Mutations in a nanobody designed against a bacterial BRCT domain-containing protein

Target, from a bacterial BRCT domain-containing protein: MAGKTFVLSGALESMGRQEATEKIEALGGKVSGSVSKKTDFLLSGEKSGSKYTKAQELGIAIIDEDAFLALVTGGGFDL

Starting nanobody, numbered sequentially along the chain: QVQLQESGGGVVGPGGSLRLACAFSGRGYTLPIMAWFRQTPGEERDFVAAINIISGRTSYGDFVEGRFTITRDNAKNTVNLQMNFLKPEDTADYYCAALVLTPQNILKVYWGQGTQVTVSS

Nothing here is measured in a lab; every structure and outcome is a computational prediction.

Q: Going by predicted binding, is the nanobody mutation L107E something I'd regret ordering?

A: Probably; predicted binding is far worse than for the parent (the best design so far, here the starting one). In CDR3, Leu107 pairs its backbone with target Ile62 and rests against target Ile63. Glu107 keeps both contacts and adds a backbone hydrogen bond to target Asp64, while binder Ala35 loses target Phe77. The likely cost is a negative charge placed against a hydrophobic surface.

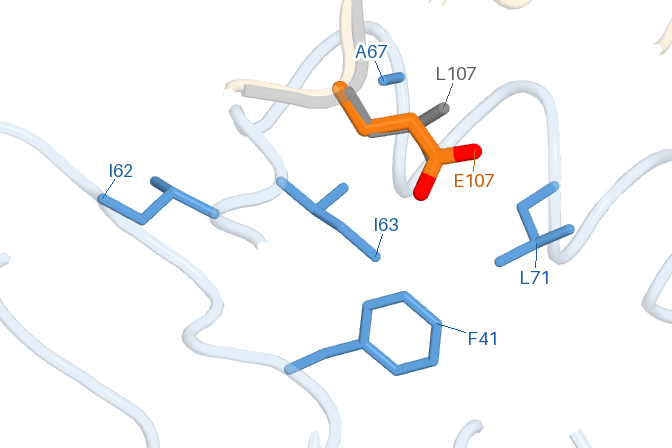
L107E near target Phe41, Ile62, Ile63, Ala67 and Leu71, with the old side chain gray, the new one orange and target residues blue. Each close-up shows one of several predicted models, with close polar atoms joined by dashes; a bond that most other predictions lack is treated as absent in the text.

Q: What is your best estimate: does L101D strengthen, weaken or preserve binding?

A: It weakens binding, by this estimate, so the parent stays. Leu101 in CDR3 only grazes target Ala61, and Asp101 has no lasting contact. Binder Leu99 also loses target Leu71, which suggests that a charge here disturbs neighboring parts of the loop.

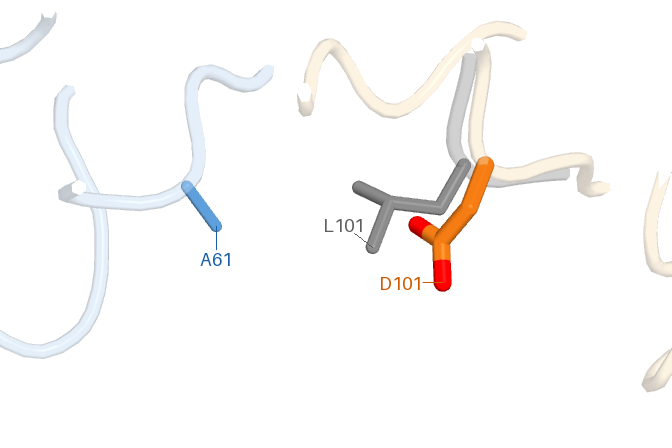
L101D beside target Ala61.

Q: Assume L107M is introduced. Is binding predicted to drop?

A: No, it is predicted to stay about level, and the parent is kept. Met107 retains leucine's contacts with target Ile62 and Ile63 and adds a backbone bond to target Asp64. Elsewhere, binder Arg57 loses target Leu79, and binder Leu99 loses target Leu71. Glutamate makes the same backbone bonds and fares far worse, so a hydrophobic side chain seems to be what counts.

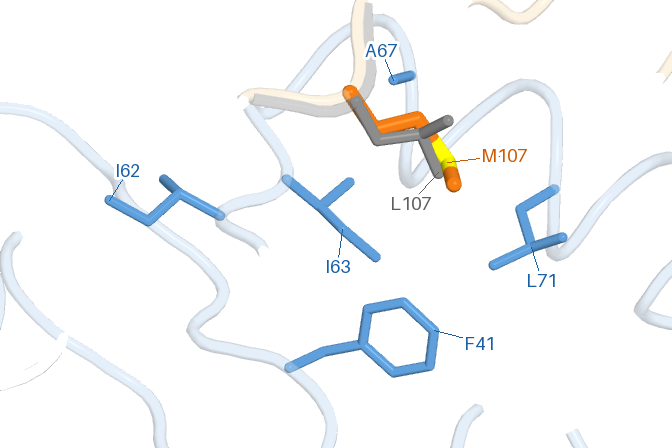
L107M among target Phe41, Ile62, Ile63, Ala67 and Leu71.

Q: Would I regret ordering L99K with N105D?

A: Probably; predicted binding is far worse, and neither is kept. In the parent's CDR3, Leu99 lies against target Leu71 and Phe77, while Asn105 touches target Ala61 and hydrogen-bonds to the target backbone at Gly59, Ile60 and Ile62. The mutant cannot be placed reliably. Lysine brings charge to a hydrophobic patch and aspartate lacks asparagine's hydrogen-donating amide, so either could be responsible.

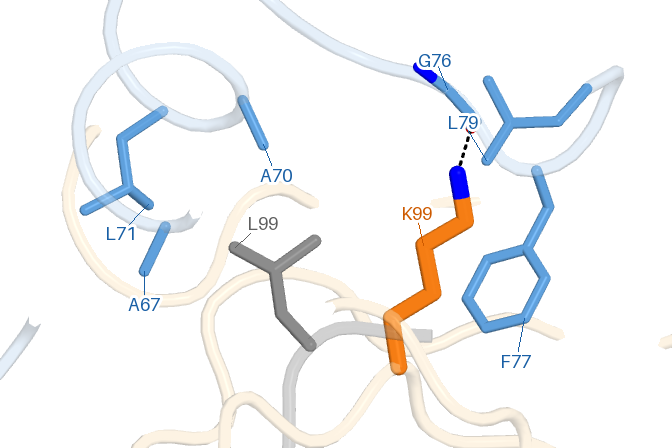
L99K with target Ala67, Ala70, Leu71, Phe77 and Leu79.

Q: Would you estimate that I106P strengthens, weakens or preserves binding?

A: It weakens binding greatly, by this estimate, and is set aside. Ile106 in CDR3 only brushes target Tyr52 and Ile62, yet the mutant has no dependable bound arrangement. Both flanking binder residues pair with the target's backbone, and proline's rigid ring may distort that stretch.

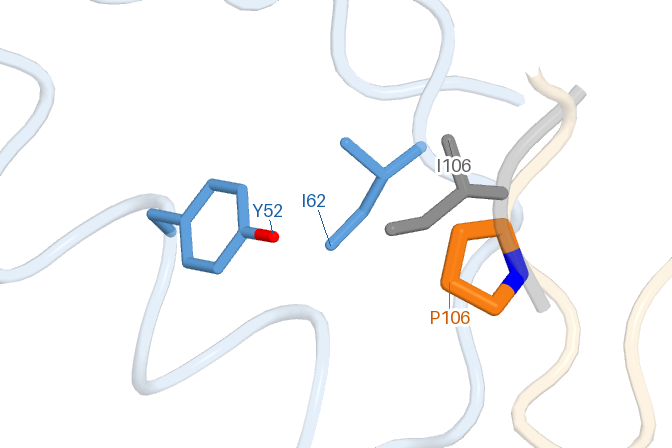
I106P beside target Tyr52 and Ile62.

Q: Suppose I106G is introduced. Is binding predicted to drop?

A: Yes, it is predicted to drop, so Ile106 stays. Glycine keeps a faint touch on target Ile62 but none on Tyr52. Binder Leu99 loses target Leu71, although binder Trp111 gains a hydrogen bond to target Asp66. Since glycine and proline both hurt, isoleucine plausibly helps by favoring an extended backbone.

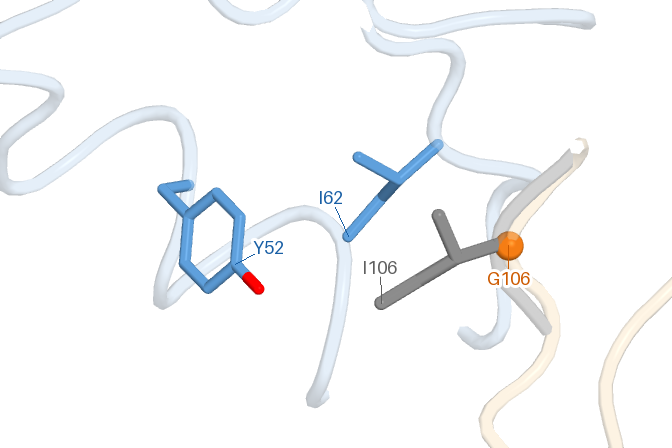
I106G beside target Tyr52 and Ile62.

Q: Is L99M an order I'd regret?

A: Not really; predicted binding is about unchanged, and the parent stands. Leu99 contacts target Leu71 and Phe77, whereas Met99 contacts target Ala67 and Phe77. This patch appears to accept another hydrophobic side chain of similar size.

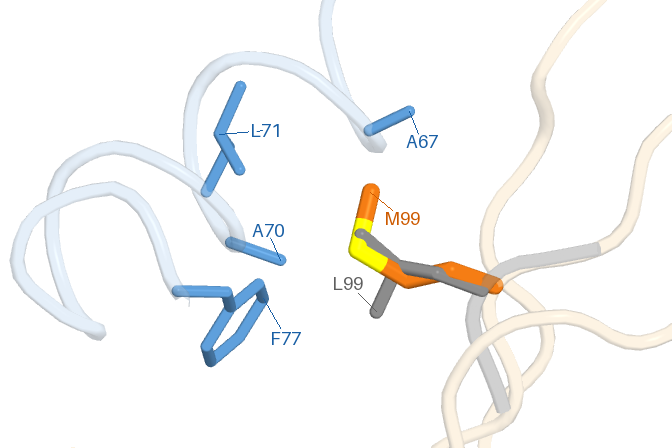
L99M with target Ala67, Ala70, Leu71 and Phe77.

Q: What is your best estimate for binding with N52R and L99I together?

A: It is roughly preserved, by this estimate, and neither is carried forward. Ile99 meets target Leu71 and Phe77 as leucine does. In CDR2, Arg52 keeps asparagine's contact with target Leu79 and adds a hydrogen bond to the backbone of target Asp78, which also gains a salt bridge from binder Arg57. However, binder Ile33 and Arg57 lose target Leu79, and binder Ala35 loses target Phe77. The gains and losses may cancel.

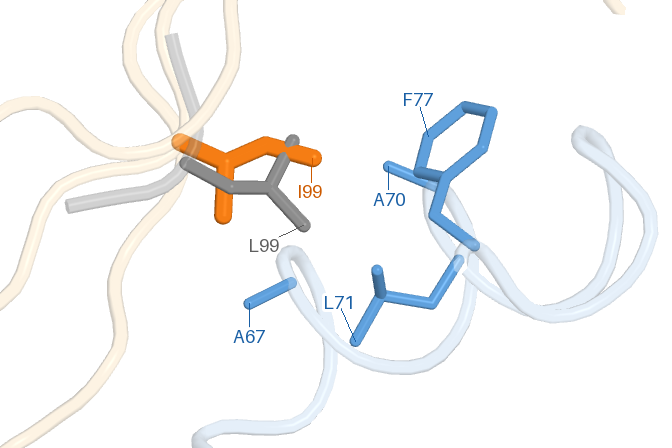
L99I with target Ala67, Ala70, Leu71 and Phe77.

Q: Assume P32L is introduced. Is binding predicted to fall?

A: No, it is predicted to rise, and this mutant becomes the parent. Neither proline nor leucine at this CDR1 position holds a contact with the target, so the effect is presumably indirect, perhaps through loop shape. Binder Arg57 now lies against target Asp78 and forms a salt bridge with it, and binder Leu99 reaches target Ala67. Binder Ile33, Asn52 and Arg57 all let go of target Leu79.

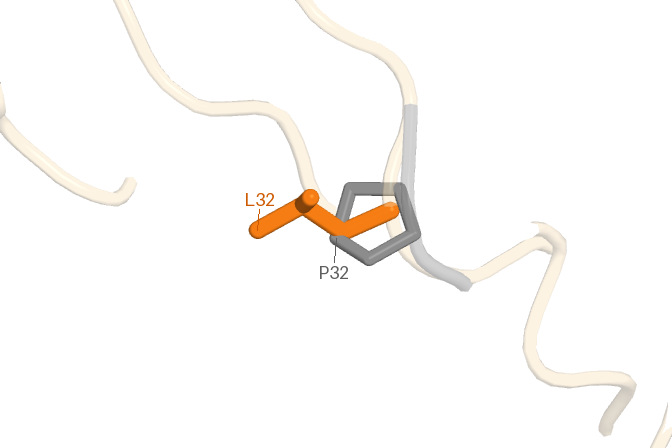
P32L, with no target residue near enough to draw.

Q: Would I be sorry to have ordered I33L?

A: Probably; predicted binding gets worse, so the parent stays. Both isomers touch target Phe77 from CDR1, and the only contact lost is between binder Leu99 and target Ala67. The contacts explain little, though a side chain that branches next to the backbone (beta-branching), as isoleucine does, may fit better here.

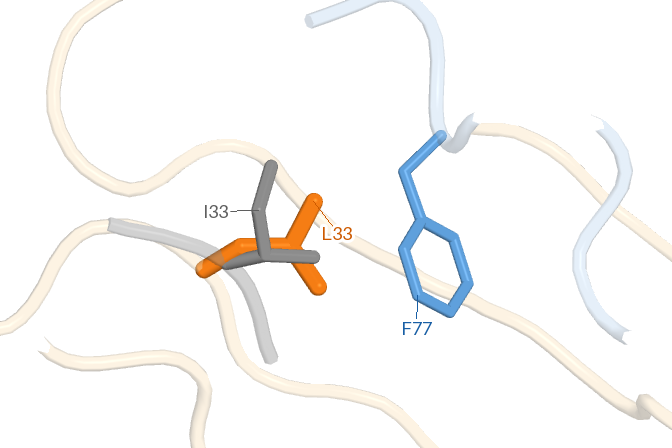
I33L beside target Phe77.

Q: By your estimate, does R57E with L107F strengthen, weaken or preserve binding?

A: The pair is predicted to weaken it greatly and is discarded. The parent's Arg57 forms a salt bridge with target Asp78, and its Leu107 lies along target Ile62 and Ile63. No trustworthy complex emerges for the mutant. Glutamate could repel target Asp78 and phenylalanine could crowd the backbone pairing, but their effects cannot be separated.

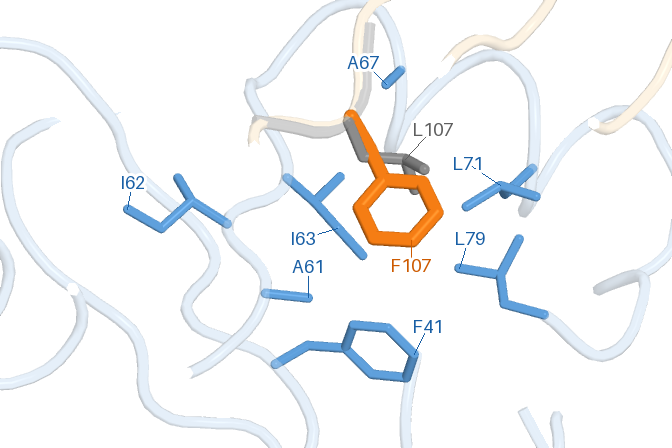
L107F among target residues including Phe41, Ala61, Ile62 and Ile63.

Q: If L107I is introduced, is binding predicted to drop?

A: No, it is predicted to rise, and L107I joins P32L in the parent. Ile107 keeps leucine's contacts with target Ile62 and Ile63, adds packing against target Phe41 and Ala61, and bonds to the backbone of target Asp64. Binder Leu99 loses target Ala67. Glutamate and methionine also make that extra backbone bond, so the gain more likely reflects isoleucine's hydrophobic fit and its preference for strand-like geometry.

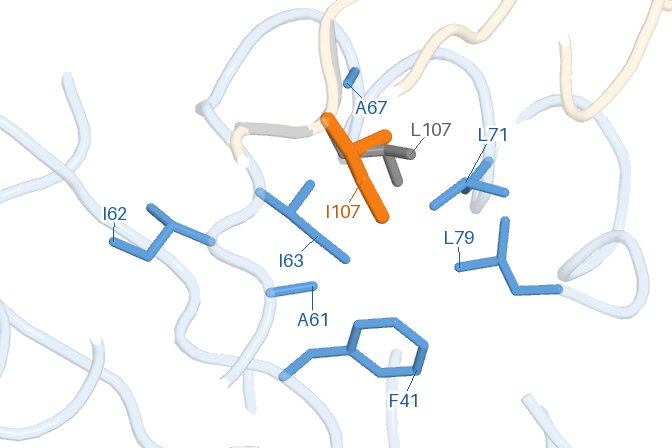
L107I among target residues including Phe41, Ala61, Ile62 and Ile63.

Q: Is I33V with I54A something I'd regret ordering?

A: No, predicted binding improves, and both enter the parent. Where Ile33 touches only target Phe77, the smaller Val33 also touches target Leu79. Binder Leu99 trades target Leu71 for Leu79, and binder Ala35 loses target Phe77. Position 54 in CDR2 has no stable contact before or after. Repacking around the target's C-terminal tail may explain the gain, but neither mutation can be credited alone.

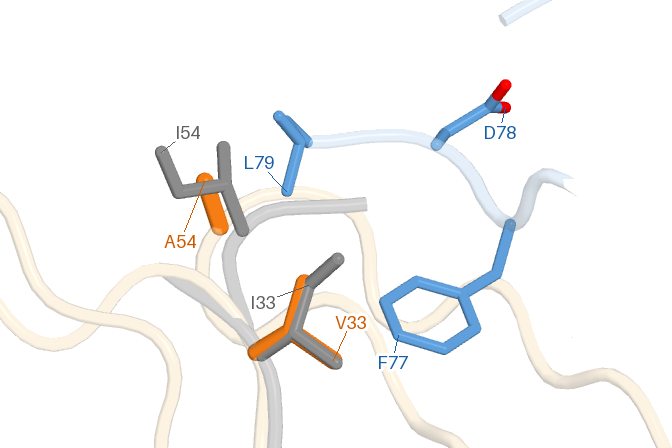
I33V and I54A with target Phe77, Asp78 and Leu79.

Q: How would you estimate the effect of Y29H with K108R on binding?

A: Binding is about the same, by this estimate, and the parent is unchanged. Neither tyrosine nor histidine at CDR1 position 29 settles against the target. In CDR3, Arg108 keeps the salt bridge that Lys108 makes to target Asp64, as suits a swap that conserves charge.

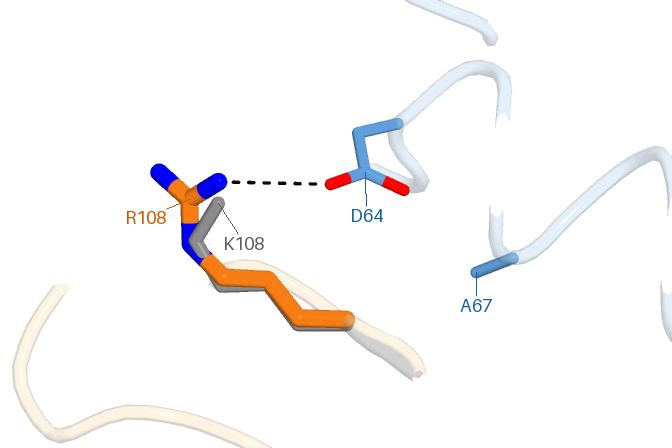
K108R, from the mutant also carrying Y29H, with target Asp64 and Ala67.

Q: Assume Q104N and K108R are introduced. Is binding predicted to drop?

A: No, it is predicted to hold roughly level, and neither is adopted. CDR3 position 104 makes no persistent contact with either amide. Arg108 here only skims target Asp64 and Ala67, so lysine's salt bridge disappears at no evident cost, suggesting that it contributes modestly.

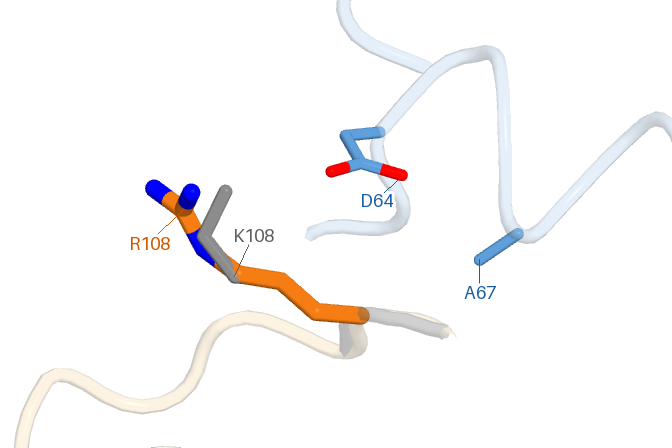
K108R, from the mutant also carrying Q104N, with target Asp64 and Ala67.

Q: Would I regret ordering N52D with R57V?

A: Probably; predicted binding is far worse, and the parent stays. In the parent, Asn52 hydrogen-bonds to the backbone of target Asp78 while Arg57 pairs with its charge. Asp52 hardly reaches that residue, and Val57 makes no lasting contact. Binder Val33 and Leu99 lose target Leu79, and Leu99 also leaves target Phe77 for Leu71, although binder Ala35 regains Phe77. Removing a positive charge while adding a negative one probably pushes the acidic tail away, with each mutation's share unknown.

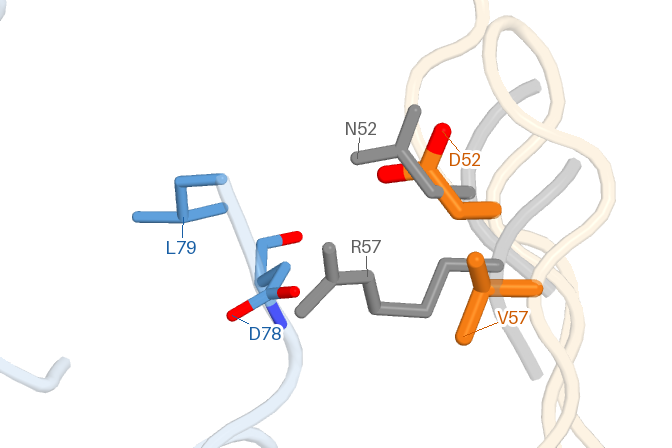
N52D and R57V with target Asp78 and Leu79.

Q: Does K108R alone strengthen, weaken or preserve binding, at your best estimate?

A: It roughly preserves binding, by this estimate, so Lys108 remains. Both side chains form the salt bridge with target Asp64, and either positive group appears to serve.

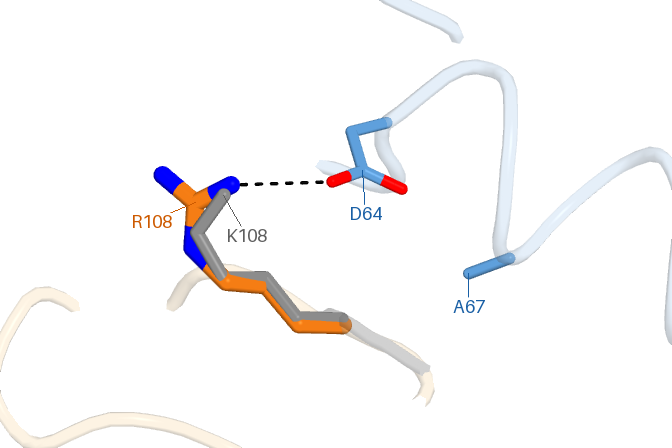
K108R with target Asp64 and Ala67.

Q: Suppose N105Y and I107F are introduced. Is binding predicted to drop?

A: Yes, it is predicted to drop steeply, and neither is kept. The parent's Asn105 bonds to the target backbone at Gly59 and Ile62, and its Ile107 pairs with target Ile62 and Asp64 while nestling against target Phe41 and Ile63. The mutant's position on the target is uncertain. Aromatic rings may be too bulky for this close pairing, though neither is tested alone.

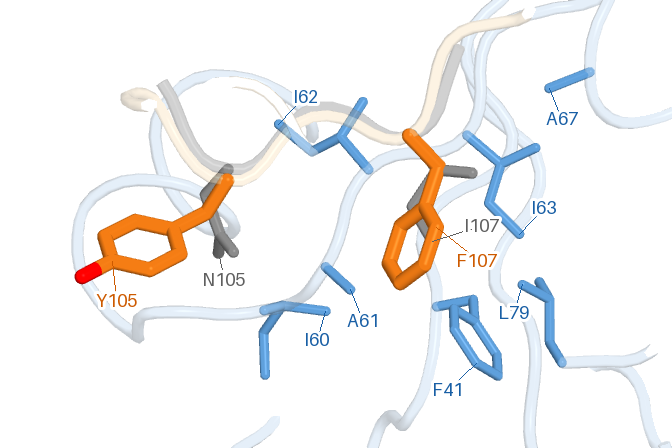
I107F and N105Y among target residues including Phe41, Ile60, Ala61, Ile62 and Ile63.

The best design overall carries P32L, I33V, I54A and L107I, and is predicted to bind far better than the starting nanobody, with a confidently modelled interface.

Its sequence: QVQLQESGGGVVGPGGSLRLACAFSGRGYTLLVMAWFRQTPGEERDFVAAINIASGRTSYGDFVEGRFTITRDNAKNTVNLQMNFLKPEDTADYYCAALVLTPQNIIKVYWGQGTQVTVSS

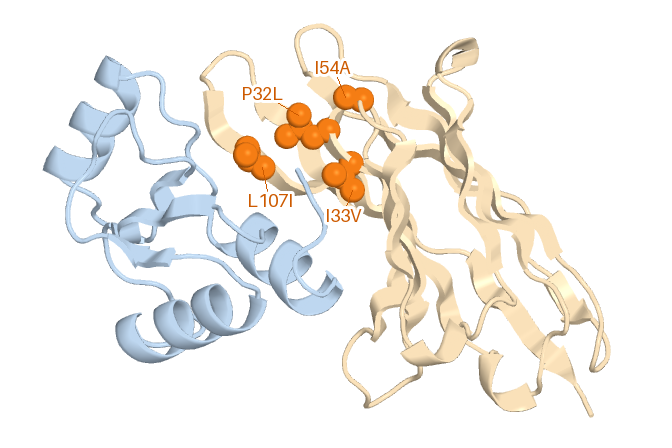
The whole final complex, with the target pale blue, the binder pale orange and side chains that differ from the start as orange spheres.

The predictions favor a binder whose CDR3 runs backbone to backbone along target Ile62 to Asp64. That stretch does best with Asn105 for hydrogen bonds, Ile106 apparently for shape, and Ile107 against target Phe41 and Ile63. Lysine or arginine suits binder position 108, opposite target Asp64, and binder Val109 rests on target Asp66 and Ala67.

They also favor a hydrophobic cradle for target Phe77 and Leu79, formed by a beta-branched residue at binder position 33 and a medium-sized nonpolar one at 99. Binder Phe47 and Ala50 add to the cradle and Phe37 covers target Ala70 and Thr73, though these positions are never varied. Target Asp78 is held by binder Asn52 and the positive Arg57, and binder Leu32 seems to help indirectly.

The predictions disfavor acidic residues at binder positions 101 and 107, proline or glycine at 106, and leucine at 33. On the weaker evidence of paired mutations, they also argue against acidic residues facing target Asp78, losing binder Arg57, charges at 99 or 105, and aromatic rings at 105 or 107.